# A nanobody against a DUF5666 domain-containing protein

The target is a DUF5666 domain-containing protein from a Vulcanimicrobiota bacterium.

Target sequence, possibly a single domain: MKRSFFLLSAMLALAPSALWAHPSHTLSFSGRLVGIHYQQPSIDVRVGAKTLEVRVTPNTSIQRSGVFATLASLRLGDRVEVLAARSGKMLVAQSISAH

Starting nanobody, numbered sequentially rather than by antibody convention: QVQLQESGGGLVQAGGSLTLSCAVSGLTVSTYEMGWFRQAPGKEREFVAAISAGRGRTYYTDSVKGRFTISRDNAKNTVFLQMNSLKPEDTAVYYCAASHINFSGSDQPDELYDYWGQGTQVTVSS

A model of the two together, with the target as the first chain:
């Protein structure tokens, strides 16, 4: 059972955005889109034997077949390439390219 | 099936050099993040070096930076670790590993790695 943490918001306000854009906290991977969660919003990407949940934000660049798109343009089963920033256990998409 | 096979380990005097090789079958080394880890007796396995999929950007733990070089030969599907200026504290079993995830950082968690070799012993004498 997960609990809400107001402390996470306070840490984000105190932590510079540049720390999260630092190369040591970036992941990139390709996989199959196996979940889309419009309410979060987030996507689930199967990468090898793992499934990674990646949060989507207004700053996330989304493309489909080389054309700028929105989360609504993505379909389950798409092959996606993701660049994400890592903060603790959370992944936040910087870009998603689907085909 | 994926297989990673390390070789090139052995006994070497401090200040010496060794080249480790990791022959890979069942995956293409240029499309995976390839890494070297090491484990000394009684210690946790620790990150040594990685080379990213695609462009081949490299990352090193601080204690080996400037002394060790990771590289790959895509035609031979082989990853190398050139180890120079070896120290007794470099004594460990060295493991080759592969990940589906590129991680742009110099202290990579071993949980990111999906495939592992059997390891090769490196012993550095005083």
């Amino acid at each position: 059972m997960k609990r809400s943490f107001f402390l996470l918001s306070a840490m984000l306000a105190l932590a510079p955005s540049a720390l999260w854009a630092h190369p040591s906290h970036t992941l990139s991977f390709s996989g199959r889109l196996v979940g889309i969660h419009y309410q979060q919003p987030s996507i689930d990407v199967r990468v090898g034997a793992k499934t990674l949940e990646v949060r989507v934000t207004p700053n996330t660049s989304i493309q489909r077949s080389g054309v700028f798109a929105t989360l609504a343009s993505l379909r389950l089963g798409d092959r996606v390439e993701v660049l994400a920033a890592r903060s603790g256990k959370m992944l936040v998409a910087q870009s998603i390219s689907a085909h | 099936q994926v297989q990673l096979q390390e070789s090139g380990g052995g006994l070497v005097q401090a200040g010496g050099s060794l080249t480790l090789s990791c022959a890979v079958s069942g995956l293409t080394v240029s499309t995976y993040e390839m890494g070297w880890f090491r484990q000394a007796p009684g210690k946790e396995r620790e990150f040594v070096a990685a080379i990213s999929a695609g462009r081949g950007r490299t990352y090193y733990t601080d204690s080996v930076k400037g002394r060790f070089t990771i590289s790959r030969d895509n035609a031979k599907n082989t990853v190398f670790l050139q180890m120079n200026s070896l120290k007794p504290e470099d004594t460990a079993v060295y493991y080759c590993a592969a990940s589906h995830i590129n991680f742009s950082g110099s202290d990579q968690p071993d949980e990111l790695y999906d495939y592992w070799g059997q390891g090769t012993q490196v012993t550095v004498s005083s």

The structures here are computed, so read every effect on binding as a prediction, not a measurement.

## Round 1: F103Y/L112R

The change is F103Y/L112R, and the predicted hold on the target is far looser. In the binder's CDR3, Phe103 lies against the target's Leu27 and Arg86, while Leu112 grazes its Lys50. The variant cannot be placed reliably. An added hydroxyl beside leucine or a positive charge beside lysine could be responsible. The starting design remains the baseline.

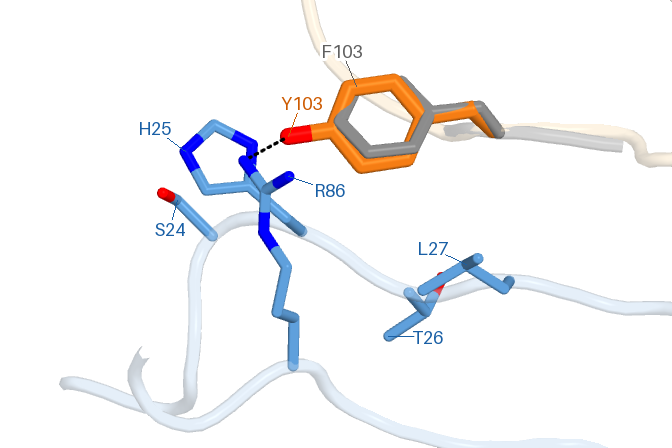
F103Y near the target's Leu27 and Arg86; in close-ups, the old side chain is gray, the new one orange and target residues blue. Only one of the repeated predictions is pictured each time, with dashes for its possible hydrogen bonds; the text goes by what most predictions agree on, which may be fewer bonds.

## Round 2: E111Q

Here E111Q sharply lowers predicted binding. Glu111, also in CDR3, only brushes the target's Lys50, yet with glutamine there is no dependable docking. Losing a negative charge near that lysine may matter, but so faint a contact hardly explains the drop. Glu111 stays.

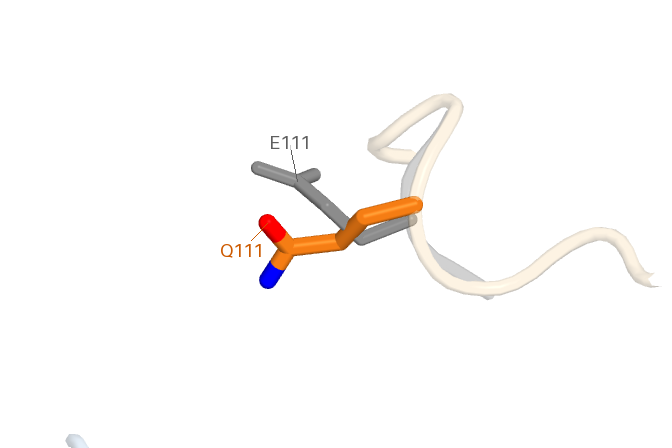
E111Q laid onto the earlier design's pose, with no target residue close enough to draw.

## Round 3: S104P/D114S

At a glance, S104P/D114S seems to hurt modelled binding badly. The binder's Ser104 hydrogen-bonds to the backbone of Thr26 in a target strand, and its Asp114 forms a salt bridge with the target's Lys50. Proline has no amide hydrogen to donate and serine has no charge, so both interactions are at risk. No trustworthy complex emerges, and the pair is dropped.

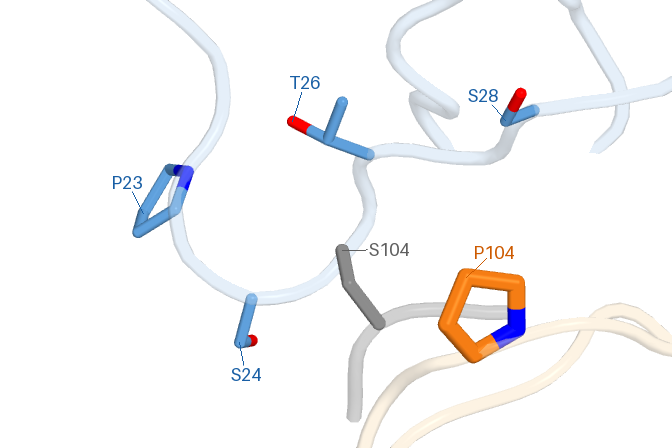
S104P with the target's Pro23, Ser24, Thr26 and Ser28.

## Round 4: L112V

With L112V, the computed grip is looser. The binder's Leu112 has little contact with the target beyond skimming Lys50, but the valine variant docks uncertainly. The contacts don't account for this; perhaps leucine supports the shape of CDR3 in a way the shorter, β-branched valine cannot. We keep leucine.

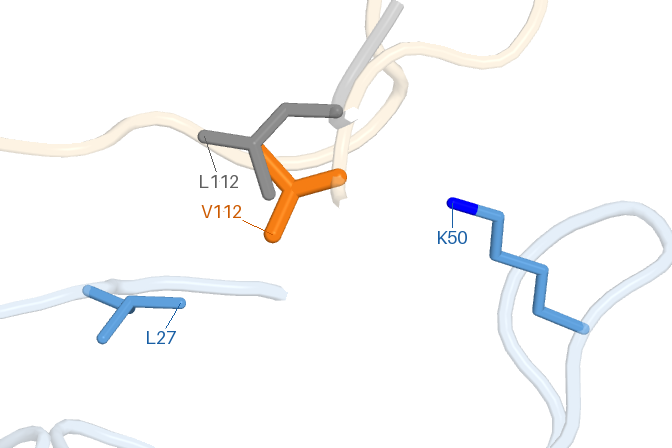
L112V beside the target's Leu27 and Lys50.

## Round 5: I101T/S104R

I101T/S104R lowers predicted binding by a wide margin. The binder's Ile101 sits on a hydrophobic patch made by the target's Leu27, Phe29 and Leu52. Threonine brings a hydroxyl to that greasy surface, while arginine replaces the small serine bonded to the target's Thr26. Without a reliable model I can't separate the two effects. Neither mutation is kept.

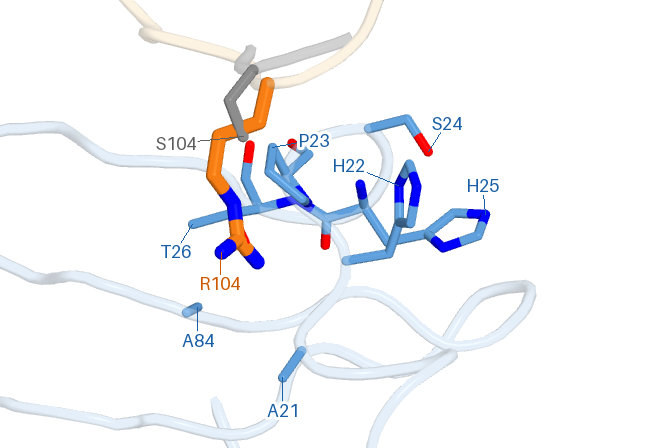
S104R laid onto the earlier pose, near the target's His22, Ser24, His25 and Thr26.

## Round 6: F103R/L112Y

F103R/L112Y looks very damaging to predicted binding. The binder trades a ring that rests on the target's Leu27 and Arg86 for a positive charge, which Arg86 might repel, and gains a bulkier residue near the target's Lys50. Its placement becomes uncertain, and the baseline stands.

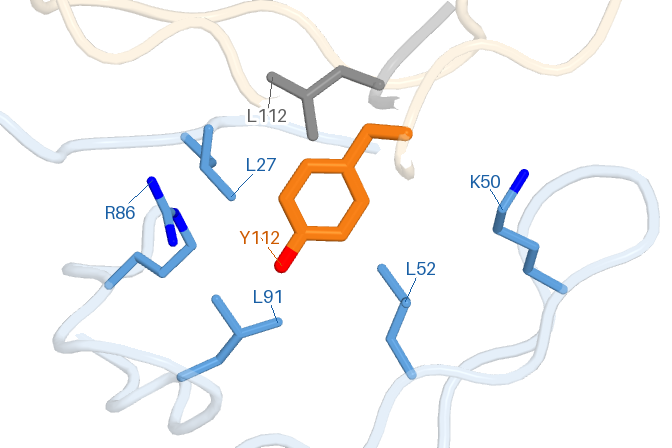
L112Y among the target's Leu27, Lys50, Leu52 and Arg86.

## Round 7: L112D

The mutation is L112D, and the expected hold is weaker. An aspartate might in principle pair with the target's Lys50, which the binder's leucine just reaches, but no convincing complex forms. With both valine and aspartate doing worse, I suspect leucine's shape matters more here than a chance at charge pairing. Leu112 stays.

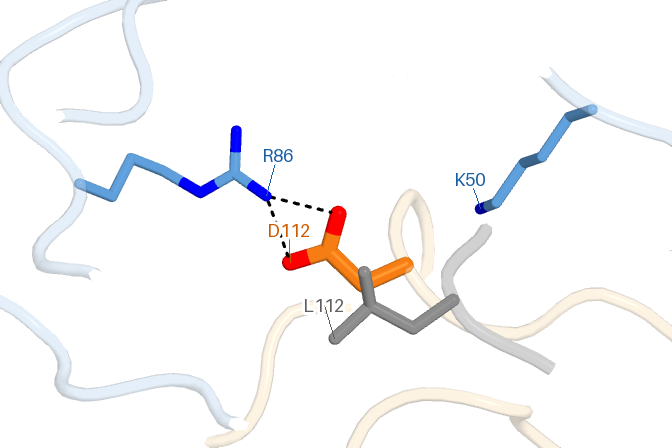
L112D with the target's Lys50 and Arg86.

## Round 8: I101S/S104Y

Here I101S/S104Y greatly reduces computed binding. Serine removes most of the binder side chain that covers the target's Leu27, Phe29 and Leu52, and tyrosine adds a large ring by its Thr26. The docking is too doubtful to reveal new contacts. As in round 5, a polar residue at 101 is a plausible cause, though not an isolated one. The pair is discarded.

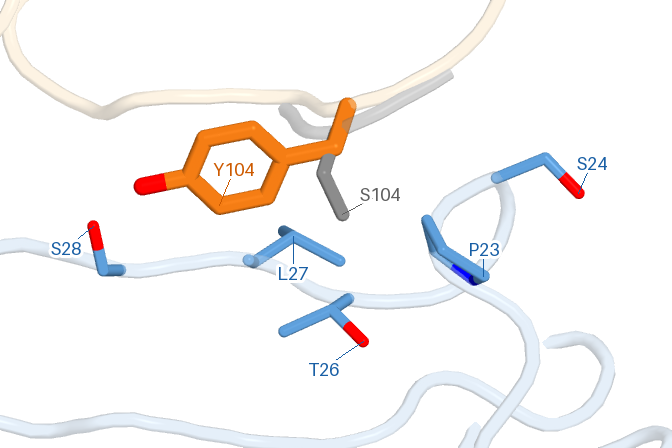
S104Y laid onto the earlier pose, beside the target's Thr26, Leu27 and Ser28.

## Round 9: N102Q/Y113Q

On a first look, N102Q/Y113Q seems to help predicted binding. The binder's Gln102 keeps asparagine's main-chain hydrogen bond with the target's Ser28. Gln113 lightly touches the target's Lys50, where tyrosine had no consistent contact.

The larger differences lie elsewhere in CDR3. Asp107 gains a salt bridge with the target's Arg86 and Pro109 settles against the same arginine, while Asp114 loses its bridge to Lys50. The gain may therefore come from a reseated loop, though I can't assign it to either mutation. This becomes the baseline.

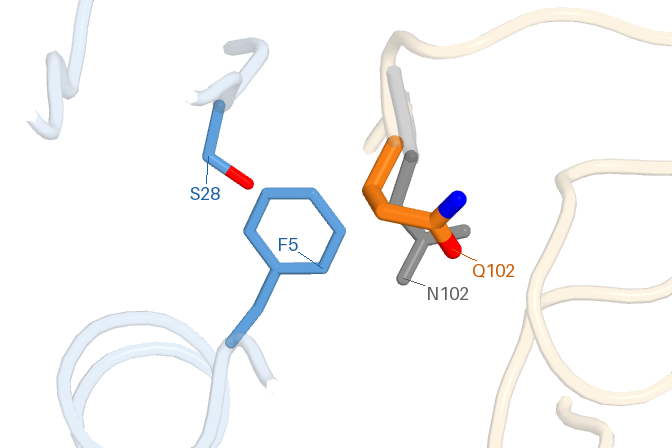
N102Q with the target's Phe5 and Ser28, the old binder laid onto the new pose.

## Round 10: G105D

Next is G105D, which tightens the modelled hold. The binder's Gly105 only grazes the target's Ser24, whereas Asp105 lies against its His25 and hydrogen-bonds to it. A carboxylate is a good partner for an imidazole, and this new contact probably explains the gain. Asp105 joins the baseline.

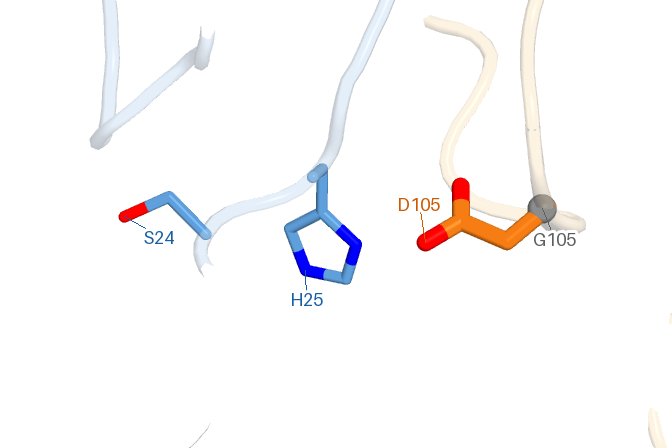
G105D next to the target's Ser24 and His25.

## Round 11: D105Y/L112H

Here D105Y/L112H cuts predicted binding steeply. Tyrosine removes the binder's new carboxylate beside the target's His25. Histidine puts a polar ring in place of Leu112, which now skims the target's Lys50, Leu52 and Arg86. Either could explain why the variant finds no dependable position. The baseline is unchanged.

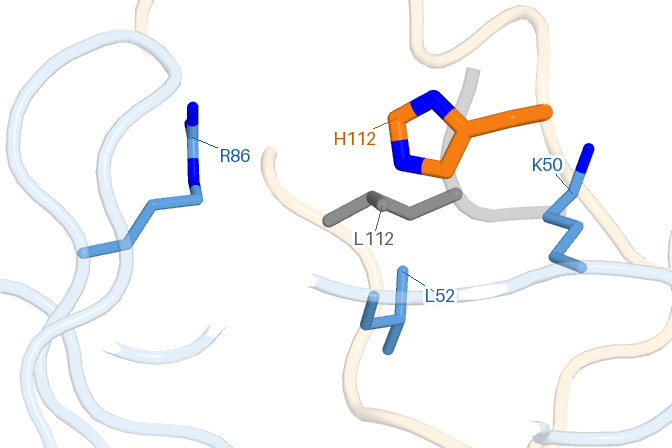
L112H laid onto the earlier pose, near the target's Lys50, Leu52 and Arg86.

## Round 12: S104Y

On its own, S104Y appears roughly neutral for computed binding. The binder's Ser104 concentrates on the target's Thr26, with packing and several kinds of hydrogen bond. Tyr104 keeps the main-chain bond but gives up the others, instead spreading over the target's Thr26, Leu27 and Ser28 and hydrogen-bonding to Ser28. That looks like an even trade, and serine stays.

Tyrosine is thus tolerated, which points toward I101S as the trouble in round 8, although the background has since changed.

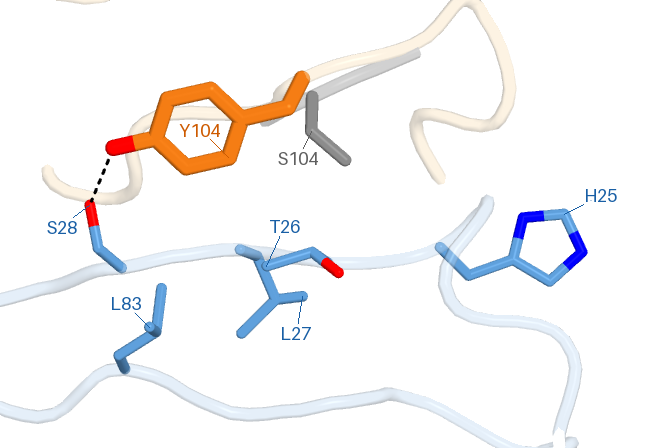
S104Y along the target's Thr26, Leu27 and Ser28.

## Round 13: I101D/D105T

The change is I101D/D105T, and the predicted grip is much looser. The binder now offers a charge to the target's Leu27, Phe29 and Leu52, where burying it should be costly. It also loses the aspartate bonded to the target's His25. The resulting complex is unreliable, and we keep neither mutation.

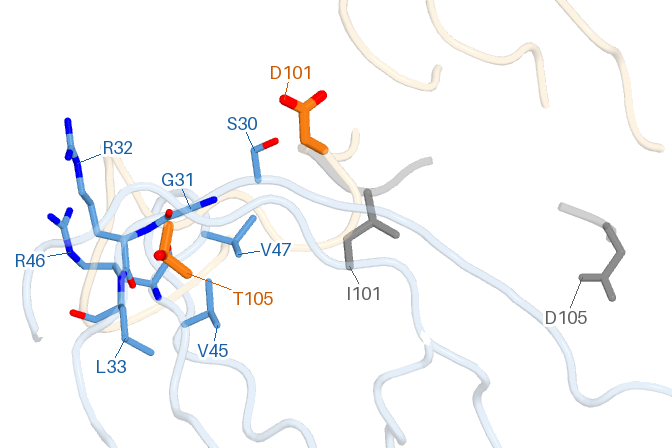
I101D/D105T laid onto the earlier pose, with target residues including Ser30, Arg32, Arg46 and Val47.

## Round 14: D107M/L112M

D107M/L112M lowers expected binding substantially. The binder's Asp107 rests on the target's His25 and pairs with its Arg86, and neutral methionine cannot make that salt bridge. Methionine at 112 is chemically milder, but even valine there was unfavorable, so I can't blame position 107 alone. The docking loses definition, and the pair is set aside.

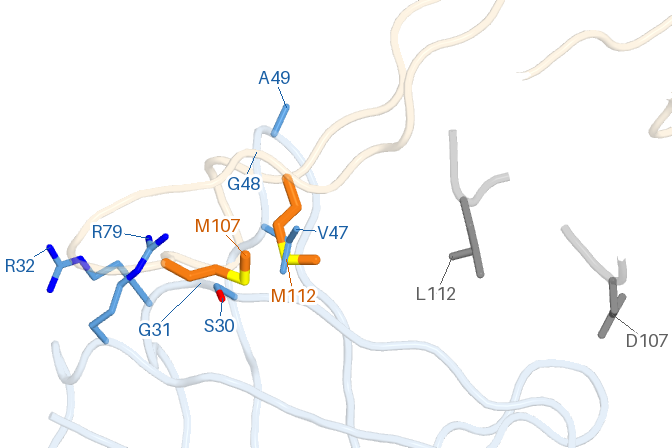
D107M/L112M laid onto the earlier pose, with target residues including Arg32, Val47, Gly48 and Arg79.

## Round 15: H100L/I101T

H100L/I101T seems to do major harm to modelled binding. The binder's His100 sits against the target's Val47 and Gly48, and leucine replaces its flat ring with a branched chain. Threonine again makes position 101 smaller and more polar over the target's hydrophobic patch. No credible placement results, and the baseline holds.

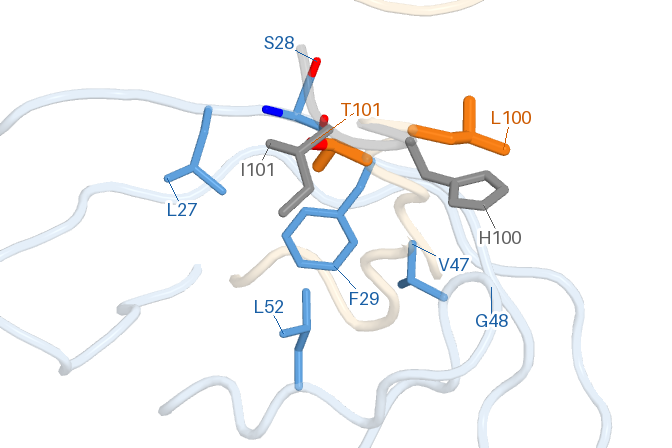
H100L/I101T laid onto the earlier pose, by the target's Leu27, Phe29, Val47, Gly48 and Leu52.

## Round 16: S104Y/Q113Y

With S104Y/Q113Y, the predicted hold is tighter. The binder's Tyr104 again covers the target's Thr26, Leu27 and Ser28 and hydrogen-bonds to Ser28, this time retaining none of serine's bonds to Thr26. The restored Tyr113 only brushes the target's Lys50, as glutamine did. Meanwhile the binder's Asp107 adds a hydrogen bond to the target's His25 and a backbone-mediated one with its Arg86.

S104Y alone was neutral, so the gain appears to need Tyr113, by itself or together with Tyr104. Its own contact doesn't explain this, and it may act through the loop's shape. Both mutations enter the baseline.

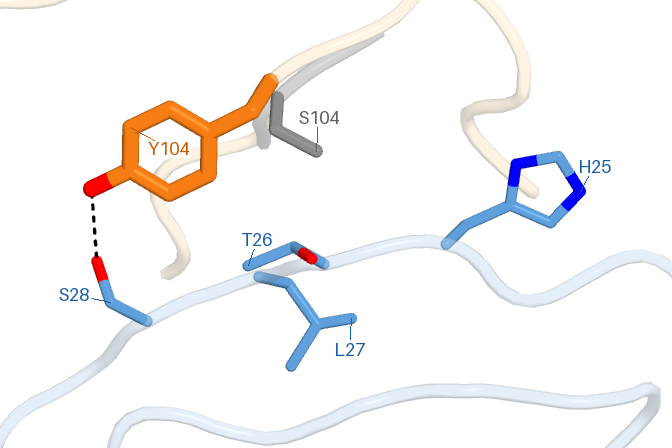
S104Y against the target's His25, Thr26, Leu27 and Ser28.

## Round 17: F103A/Y104R

Here F103A/Y104R lowers computed binding heavily. The binder's Phe103 rests on the target's Leu27, whereas alanine scarcely reaches Thr26 and Leu27. Arg104 lies along the target's Thr26, Leu27, Ser28 and Leu83 and regains the main-chain bond to Thr26, but lacks tyrosine's bond to Ser28.

The binder's Asp105 also shifts toward the target's Thr26, and both it and Asp107 lose their hydrogen bonds to His25. Losing aromatic packing and the hold on that histidine plausibly costs more than the new contacts return. The pair is not kept.

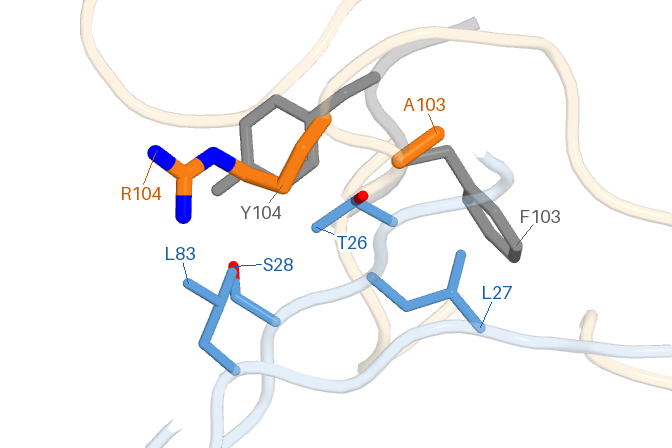
F103A/Y104R with the target's Thr26, Leu27, Ser28 and Leu83.

## The resulting design

The best design comes from round 16 and carries N102Q/S104Y/G105D, with Tyr113 restored. Its interface is confidently modelled, and its predicted binding is far better than the starting nanobody's.

Final sequence: QVQLQESGGGLVQAGGSLTLSCAVSGLTVSTYEMGWFRQAPGKEREFVAAISAGRGRTYYTDSVKGRFTISRDNAKNTVFLQMNSLKPEDTAVYYCAASHIQFYDSDQPDELYDYWGQGTQVTVSS

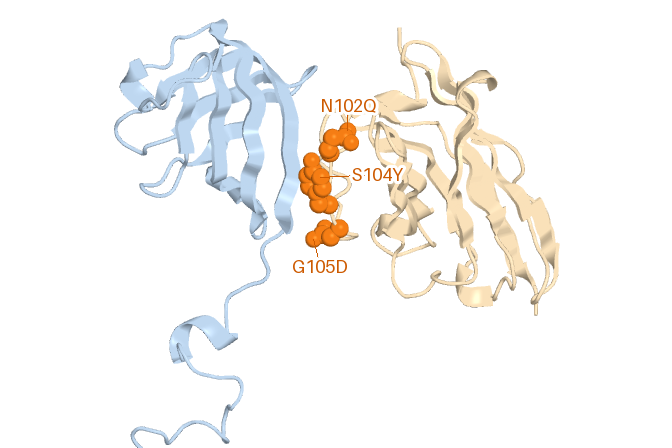
The whole final complex, with the target pale blue, the binder pale orange and side chains that differ from the start as orange spheres.

## What this target wants

The predictions favor a CDR3 that runs along the target's strand from His25 to Phe29. At one end, the binder's His100 meets the target's Val47 and Gly48, hydrophobic Ile101 covers Leu27, Phe29 and Leu52, and aromatic Phe103 rests on Leu27. Gln102 pairs with the target's Ser28 through its backbone. Position 104 accepts serine or tyrosine, with tyrosine in the best design alongside Tyr113.

At the other end, the models favor acidic side chains: the binder's Asp105 for the target's His25, and Asp107 for both His25 and Arg86, with Pro109 also against that arginine. The binder's Asp114 salt bridge to the target's Lys50 appears dispensable.

The predictions argue against polar residues at binder position 101, replacing Phe103, or removing the aspartates at 105 and 107, though those mutations were all tested in pairs. They also favor leaving Glu111 and Leu112 alone: both make little contact, yet single substitutions at each weaken predicted binding.